Sequence changes in an antibody Fv against a tetratricopeptide repeat-containing protein: a supplementary note

The target was a tetratricopeptide repeat-containing protein from Myroides marinus, shown here in a form that may be only one domain of it: MSIECIRHIENSCEIKQRLALEQESQNNYTVAINYYLEALGRIELLCSSYNAYIELGPSLYIQYIETSLKLAKLYKKEDHYDKYHAVIHKIKSFIINLKSTLNNNKTILNQLNSITEKIN
The starting binder was an antibody Fv, with heavy chain HC and light chain LC each numbered sequentially from its first residue: VH: QVQLQESGPGLVAPSQSLSITCTVSGFSLSIRSVNWVRQPPGKGLEWLGMIITSGRTFYNSALKSRLSISKDNSKSQVFLKMNSLHTDDTARYYCARGLGSRGLYWGQGTTLTVSS VL: DIVLTQSPASLSASVGETVTITCRASGNIDDELAWYQQKQGKSPQLLVYYADSLEDGVPSRFSGSGSGTQYSLKINSLQPEDFGSYYCQHSYSYPWTFGGGTKLEIK

Co-folded model of the target and the binder:
């Protein structure tokens, strides 16, 4: 994946997250959900690339978790509890894998622990 | 028009089991969650549990061992079962449609008296 | 379990007065709080959802506020039909819980 491609995907993700937040603030939850799903698709592409990880750093994983939690919250607001629980399960599994992979990065581990305490 | 209507036995002896049926109309159980809440006479509201669209259930921690919630989507019915009744279980029992962040839309409730 | 503590447990006020009922959570509930009104012999009715959003058809003299662990329901210019009981309820984590209720009596 080229550096230009990485930056384009990152920019597109930021746009989708901003659109999602705007729609969410207007209580347009169905539209906000769609924008968060588009943002997550872009983050997942970046997470699957080694050179995207080198370019953007491990904060990319925190962004994935935080964006997924925003999506889960909207599913809950719409009474979509099955989708809410599926996203929460996916986040918990991802955090477990990250803790084993990034066990020497105390800053990220502290962030992951803080997030885990909020997931209930 | 959305309606939820509870029906149950009214009077039950201690140690017996309760079964209450919630019949819904105006919405589908394949789309919305349903909650159960009770209110003892002159007291506050107590959440009992919820069934979500897949049939998965969540319960009040203190009552979990005695409660069972189930549903039949084709009959538009949700069922509350509670075992090992005692007089403290005397209450008005409500079913309520989940509205996500908008909370609950309540039925009229049905009264259960547990008395020898 | 998250415990919701309502204050006061009972309240007497005159028509035209403004009252505030509080709901304190034992942990963060991230605005996932609803307020219900229950008149004698009736089912609870939703007033406010997501801490500060007014349900359609509820008079504008009702308002909700708060965040984190501290929430309030305010009733401006009390009317005779406002007497009854008020409950807060969270949906943040399982089990969901209700506050103990506030009985509002009109003088």
């Amino acid at each position: 994946m080229s550096i230009e491609c990485i930056r384009h995907i990152e920019n597109s993700c930021e746009i989708k997250q901003r659109l999602a937040l705007e729609q969410e603030s207007q209580n347009n939850y169905t539209v906000a959900i769609n924008y968060y799903l588009e943002a997550l698709g872009r983050i997942e592409l970046l997470c699957s690339s080694y050179n995207a990880y080198i370019e953007l750093g491990p904060s990319l994983y925190i962004q994935y978790i935080e964006t997924s939690l925003k999506l889960a919250k909207l599913y809950k607001k719409e009474d979509h509890y099955d989708k809410y629980h599926a996203v929460i399960h996916k986040i918990k599994s991802f955090i477990i894998n990250l803790k084993s992979t990034l066990n020497n990065n105390k800053t990220i581990l502290n962030q992951l622990n803080s997030i885990t305490e909020k997931i209930n | 028009q959305v309606q939820l209507q509870e029906s149950g036995p009214g009077l039950v002896a201690p140690s017996q089991s309760l079964s209450i049926t919630c019949t819904v109309s105006g919405f589908s159980l394949s789309i919305r969650s349903v909650n159960w809440v009770r209110q003892p006479p002159g007291k506050g509201l107590e959440w009992l549990g919820m069934i979500i669209t897949s049939g998965r259930t969540f319960y009040n921690s203190a009552l979990k061992s005695r409660l069972s919630i189930s549903k039949d989507n084709s009959k538009s019915q949700v069922f509350l079962k509670m075992n090992s009744l005692h007089t403290d279980d005397t209450a008005r029992y409500y079913c309520a449609r989940g509205l996500g962040s908008r909370g609950l839309y309540w039925g009229q409730g049905t009264t259960l008296t547990v008395s020898s | 379990d998250i415990v919701l503590t309502q204050s006061p447990a009972s309240l007497s006020a005159s028509v035209g007065e403004t009252v505030t009922i509080t709901c304190r959570a034992s942990g963060n509930i991230d605005d996932e709080l609803a307020w219900y009104q229950q008149k004698q012999g009736k089912s609870p009715q939703l007033l406010v959802y997501y801490a500060d959003s007014l349900e359609d058809g509820v008079p504008s003299r009702f308002s909700g506020s708060g965040s984190g662990t501290q929430y309030s329901l305010k009733i401006n210019s009390l009317q005779p039909e406002d007497f009854g009981s008020y409950y807060c309820q969270h949906s943040y984590s399982y089990p969901w819980t209700f506050g103990g209720g506030t009985k509002l009596e009109i003088k």
All structures and all outcomes below were computed by a structure prediction model; nothing was assayed, and whether any of these designs binds is unknown.

As a result of R32->K + S101->V in the HC, affinity toward the target was predicted to be lost, by a plain margin, and the starting design remained the reference. R32, in CDR-H1, had packed against target D79; K32 hardly reached it. V101, in CDR-H3, kept both the backbone-to-backbone hydrogen bond and the packing that S101 had made with target K77. The weakened contact at D79 may have contributed, since lysine offers a smaller polar group than arginine, but the two mutations were not separated.

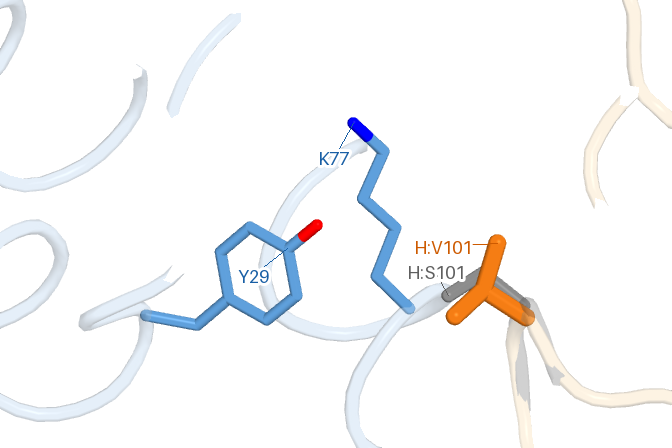
HC S101->V with target residues Y29 and K77; the old side chain is gray, the new one orange and the target blue. Each close-up shows one of several predicted models, with close polar atoms joined by dashes; the text follows the consensus of the predictions, so the two can differ.

With HC G100->H + LC D30->E introduced, much looser binding was predicted, and the reference was unchanged. G100, in CDR-H3, had donated no side chain to the interface, only a backbone hydrogen bond to target D79. D30, in CDR-L1, had formed a salt bridge with target K73. The model gave no dependable placement for the mutant, so the new contacts cannot be described. Glutamate keeps the negative charge of aspartate but is longer, while histidine adds a bulky ring where there was none; either change could have disturbed the fit.

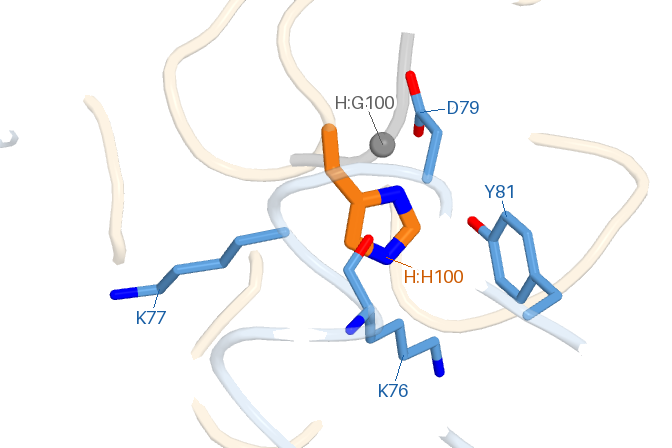
HC G100->H with target residues K76, K77, D79 and Y81.

When the binder underwent HC I31->R + LC S93->N, its complex with the target was predicted to form more readily, by a plain margin, and this mutant became the reference. Position 31, in CDR-H1, lay at the edge of target D79 and touched it only lightly both before and after. In CDR-L3, S93 had packed on target N120, whereas N93 made only slight contact. The listed contacts therefore do not explain the gain. A general attraction between the new positive charge and acidic D79 is one possible inference.

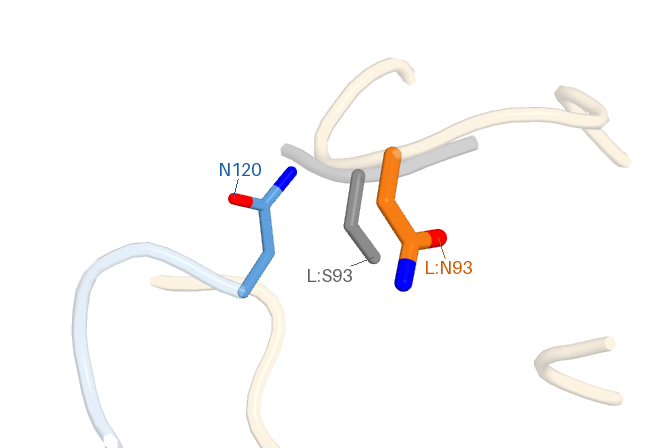
LC S93->N with target residue N120.

With S54->F + R56->D + L99->T made in the HC, recognition of the target was predicted to deteriorate severely, and the reference stood. S54, in CDR-H2, had held target D82 through hydrogen bonds from both its backbone and its side chain. R56, also in CDR-H2, lay close to target H85, and L99, in CDR-H3, grazed target K77 and D79. No reliable arrangement was predicted for the mutant. Phenylalanine cannot replace the hydroxyl of serine and is far larger, which may have counted against it beside an acidic residue, though three mutations were made together.

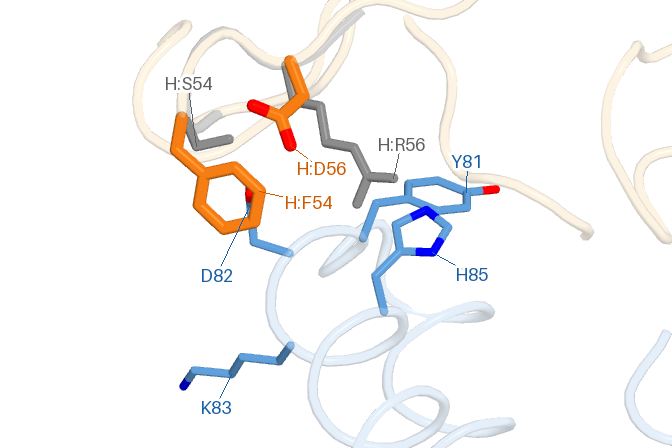
HC S54->F and R56->D, laid onto the earlier design's pose, with target residues Y81, D82, K83 and H85.

As a result of HC G100->N + LC E32->W, affinity toward the target was predicted to be lost by a large margin, so the reference was kept. G100 again stood to lose its backbone hydrogen bond to target D79. E32, in CDR-L1, had both packed on target K76 and paired with it in a salt bridge. The model did not settle on a trustworthy pose. Tryptophan carries no negative charge to answer the lysine, which is a plausible part of the loss; the share due to N100 cannot be told.

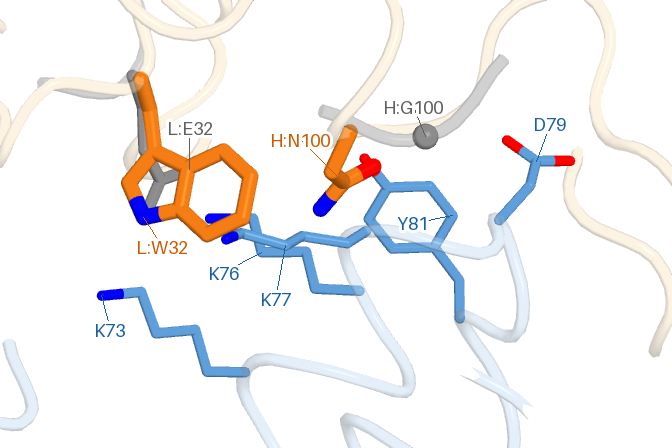
HC G100->N and LC E32->W, laid onto the earlier design's pose, with target residues K73, K76, K77, D79 and Y81.

With HC F58->Y + LC Y92->V introduced, looser binding was predicted, plainly so, and the reference did not change. Y58, in CDR-H2, kept the packing of F58 on target H85 and added a hydrogen bond to it. In CDR-L3, V92 retained the backbone hydrogen bond to target K76, but the bond from the Y92 side chain to the backbone of target K118 disappeared. Valine has no hydroxyl with which to make it, and this missing bond is the likelier reason, although the mutations were tested only as a pair.

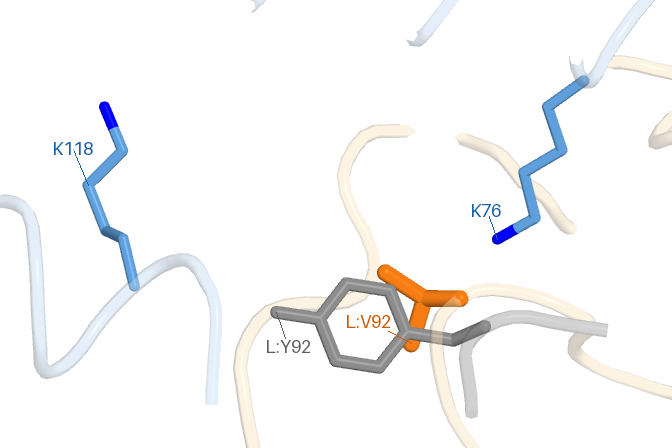
LC Y92->V with target residues K76 and K118.

When the binder underwent HC G98->Y + LC Y92->L + LC Y94->R, its complex with the target was predicted to form far less readily, and the mutant was set aside. G98, in CDR-H3, had lightly touched target D79. Y92 had bonded to K76 and to the backbone of K118 on the target, and Y94, also in CDR-L3, had packed on and hydrogen-bonded to target H85. No confident structure was available for comparison. Replacing both tyrosines removed two aromatic rings and their hydroxyls, which may have cost these contacts, but Y98 was changed at the same time.

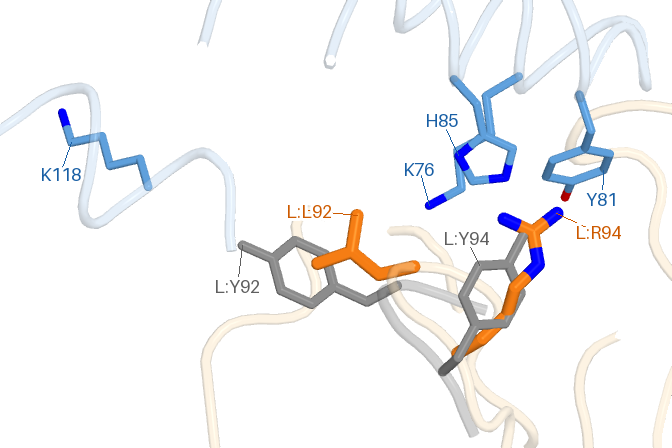
LC Y94->R and Y92->L, laid onto the earlier design's pose, with target residues K76, Y81, H85 and K118.

With HC S54->R + LC Y92->R made, recognition of the target was predicted to deteriorate by a large margin; the reference stayed in place. S54 had bonded to target D82 through backbone and side chain, and Y92 had bonded to target K76 and to the backbone of target K118. The mutant's pose could not be predicted with any assurance. Arginine at LC 92 would place a positive charge near two lysines, an unfavorable pairing. At HC 54 its charge should suit D82, so size may have been the difficulty there.

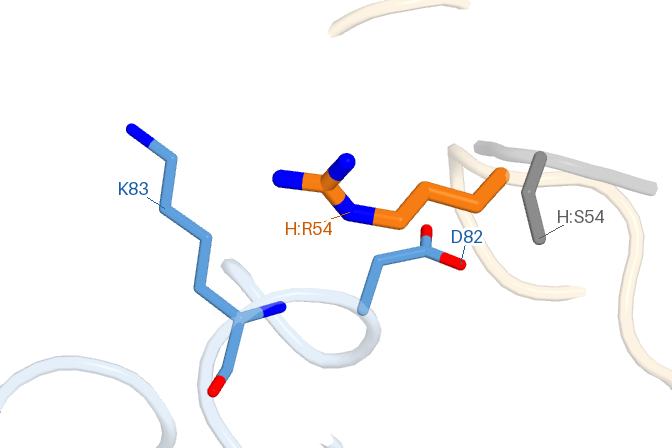
HC S54->R, laid onto the earlier design's pose, with target residues D82 and K83.

As a result of R32->N + S33->Y in the HC, affinity toward the target was predicted to be lost heavily, and the reference was retained. Both residues belong to CDR-H1 and both had met target D79, R32 by packing and S33 through hydrogen bonds from its backbone and its side chain. The model reached no firm pose for the mutant. Asparagine lacks the positive charge of arginine, and tyrosine is much bulkier than serine, so a poorer match to D79 is a reasonable inference for the pair.

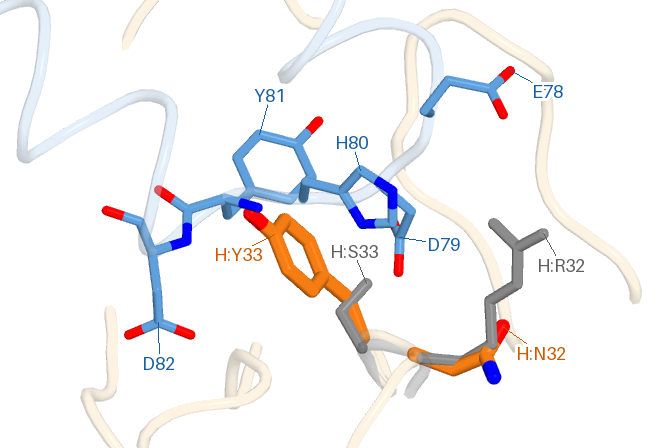
HC S33->Y and R32->N, laid onto the earlier design's pose, with target residues E78, D79, H80, Y81 and D82.

With I52->Y + S101->R introduced in the HC, much looser binding was predicted, and the reference remained as it was. I52, in CDR-H2, had packed on target Y81 and D82; S101 had packed on target K77. The replacement contacts were not resolved with confidence. Arginine at position 101 would bring a positive charge up to a lysine, and repulsion between them may have contributed, alongside the greater bulk of Y52.

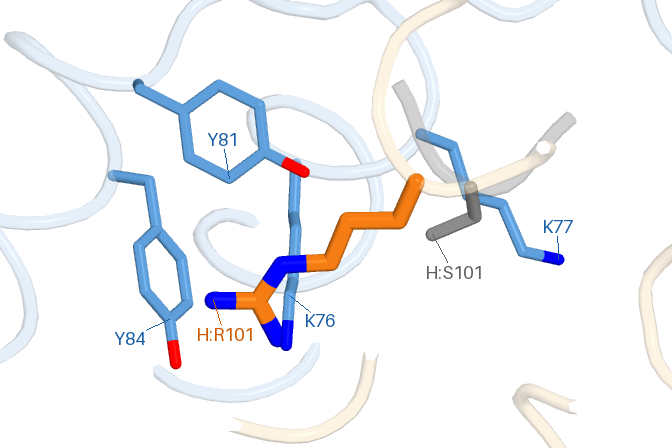
HC S101->R, laid onto the earlier design's pose, with target residues K76, K77, Y81 and Y84.

When the binder underwent HC I52->V + LC S91->F + LC Y94->W, its complex with the target was predicted to form less readily, by a plain margin, and the reference was not replaced. V52 still packed on target Y81 but no longer on D82, and the hydrogen bond from HC T53 to D82 was also lost. F91, in CDR-L3, kept the backbone bond of S91 to target K76. W94 packed on target H85 and Y81, without the hydrogen bond to H85 that Y94 had made. The weaker hold on D82 may reflect the shorter side chain of valine, but the loss cannot be assigned to one mutation.

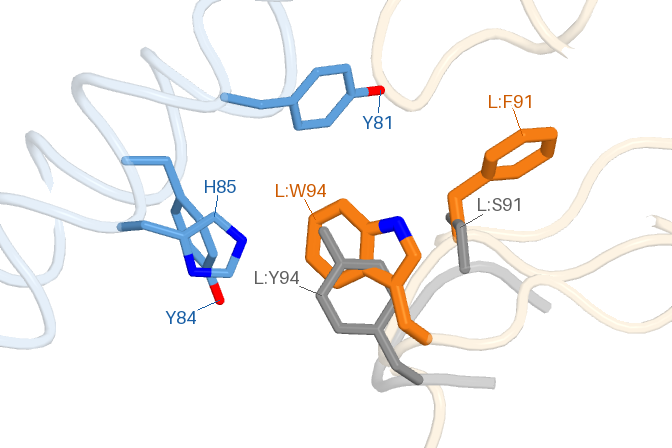
LC Y94->W and S91->F with target residues Y81, Y84 and H85.

With S33->T + S101->L made in the HC, recognition of the target was predicted to improve plainly, and this mutant became the new reference. T33 kept both hydrogen bonds to target D79 and also packed on D79 and Y81. L101 packed on target K73, K76 and K77, where S101 had packed on K77 alone. LC E32 gained a salt bridge with K73, while HC R32 lost its packing on D79. Both new side chains are larger and more greasy than serine, which probably helped them to fill space, though their shares are unknown.

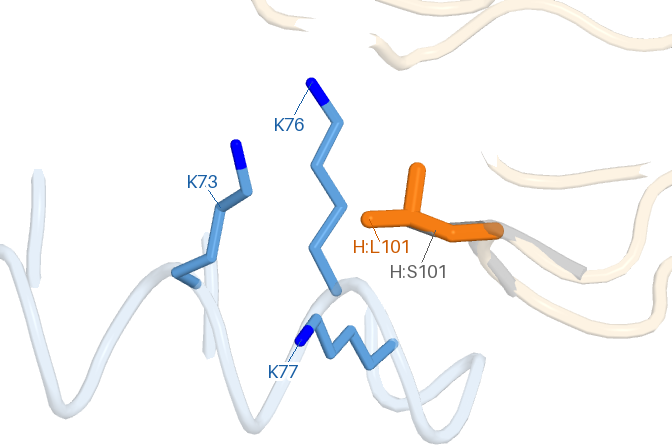
HC S101->L with target residues K73, K76 and K77.

As a result of R31->K + I52->L in the HC, affinity toward the target was predicted to be neither gained nor lost, and the reference was left unchanged. K31, like R31, only brushed target D79. L52 packed on target Y81 and D82 just as I52 had, and HC R32 recovered its packing on D79. Each mutation was conservative, one keeping a positive charge and the other an aliphatic side chain of equal size, which fits the steady result.

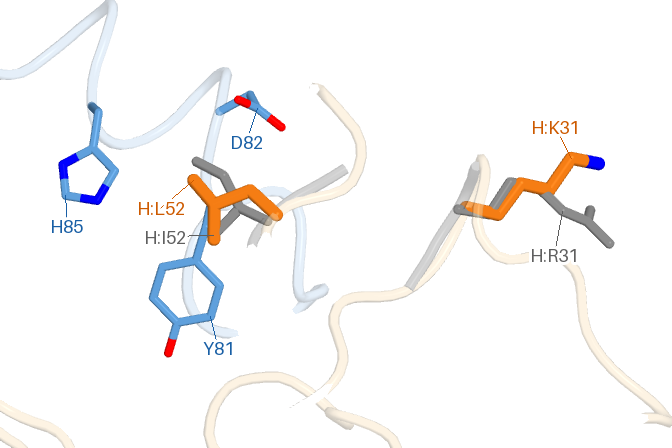
HC I52->L and R31->K with target residues Y81, D82 and H85.

With HC L99->I + LC S91->G + LC Y92->H introduced, much looser binding was predicted, and the reference was kept. L99 had lightly touched target K77 and D79. S91 had made a backbone hydrogen bond to target K76, and Y92 had bonded to K76 and to the backbone of K118. No dependable pose emerged. Glycine could make the loop more flexible, and histidine is smaller than tyrosine and lacks its hydroxyl; either might have unsettled CDR-L3, but the cause was not isolated.

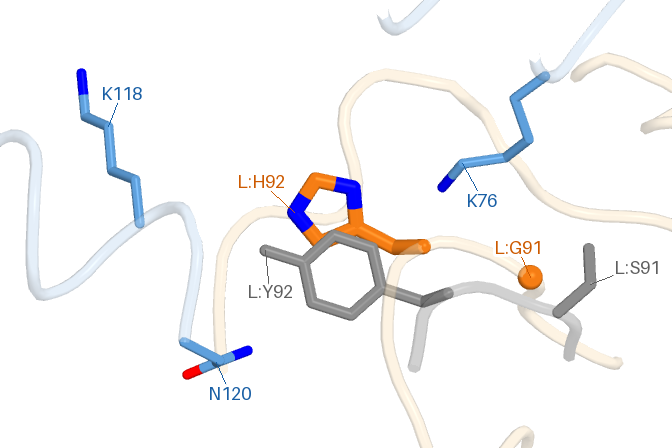
LC Y92->H and S91->G with target residues K76, K118 and N120.

When the binder underwent R56->I + F58->L in the HC, its complex with the target was predicted to form far less readily, and the reference stood. The binder shifted on the target. L58 only grazed target H85, on which F58 had packed, and I56 moved from the neighborhood of H85 to slight contact with D82. The packing of T33 on D79 and the backbone hydrogen bonds of T53 and S54 to D82 were lost. Leucine lacks the flat aromatic ring of phenylalanine, which may be why H85 was held less well.

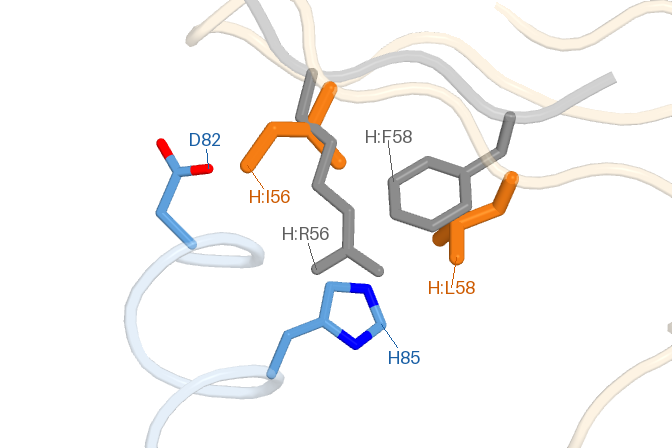
HC F58->L and R56->I with target residues D82 and H85.

With HC I52->L + HC L104->T + LC W96->F made, recognition of the target was predicted to improve plainly, and the mutant became the reference. L52 packed on target Y81 and D82 as I52 had, and F96, in CDR-L3, kept the packing of W96 on Y81. Position 104, in CDR-H3, had no steady target contact before or after. Elsewhere, HC R32 regained its packing on D79 and added a salt bridge, and L101 exchanged K73 for D79. Backbone hydrogen bonds from T53 to D82 and from G100 to D79 were lost. The new salt bridge may have helped, but which mutation brought it about is unknown.

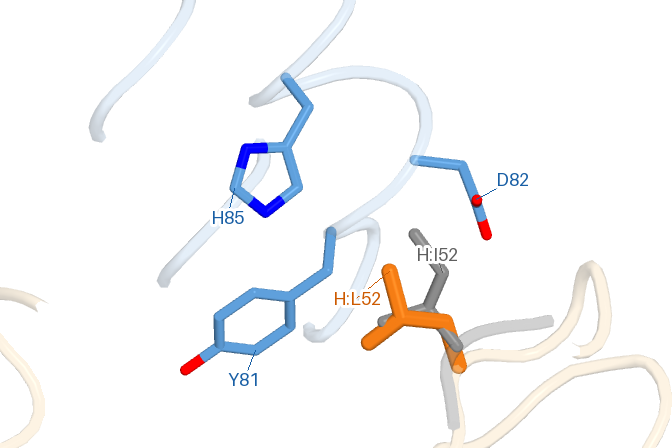
HC I52->L with target residues Y81, D82 and H85.

This last mutant was the overall best and was predicted to be far better than the starting design. It carried I31->R + S33->T + I52->L + S101->L + L104->T in the HC and S93->N + W96->F in the LC: VH: QVQLQESGPGLVAPSQSLSITCTVSGFSLSRRTVNWVRQPPGKGLEWLGMILTSGRTFYNSALKSRLSISKDNSKSQVFLKMNSLHTDDTARYYCARGLGLRGTYWGQGTTLTVSS VL: DIVLTQSPASLSASVGETVTITCRASGNIDDELAWYQQKQGKSPQLLVYYADSLEDGVPSRFSGSGSGTQYSLKINSLQPEDFGSYYCQHSYNYPFTFGGGTKLEIK

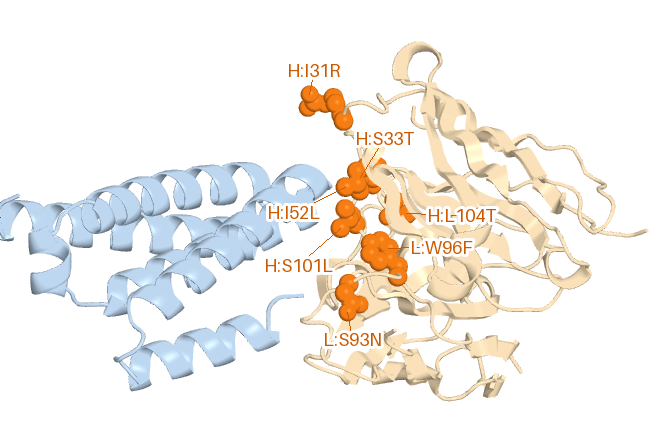
The whole final complex, with the target pale blue, the binder pale orange and the side chains that differ from the start as orange spheres.

Taken together, the predictions favor a binder that matches charge on two sides of this site. Toward target D79 and D82, they favor arginine at HC 32, a small hydroxyl residue (serine or threonine) at HC 33 and serine at HC 54; larger residues at 33 and 54 appeared only in much poorer mutants. Toward target K73 and K76, they favor the acids D30 and E32 in the LC, and they advise against arginine at HC 101 or LC 92. Between these patches, leucine suited HC 101 and either leucine or isoleucine suited HC 52, where valine and tyrosine accompanied losses. An aromatic residue is favored at HC 58 and LC 94 against H85, and at LC 96 against Y81. LC Y92 deserves to be kept, since every replacement tried there came with a loss, as does HC G100, although its own hydrogen bond was absent from the final design. Most of these mutations were tested in combination, so each lesson is a leaning of the model and not an isolated effect.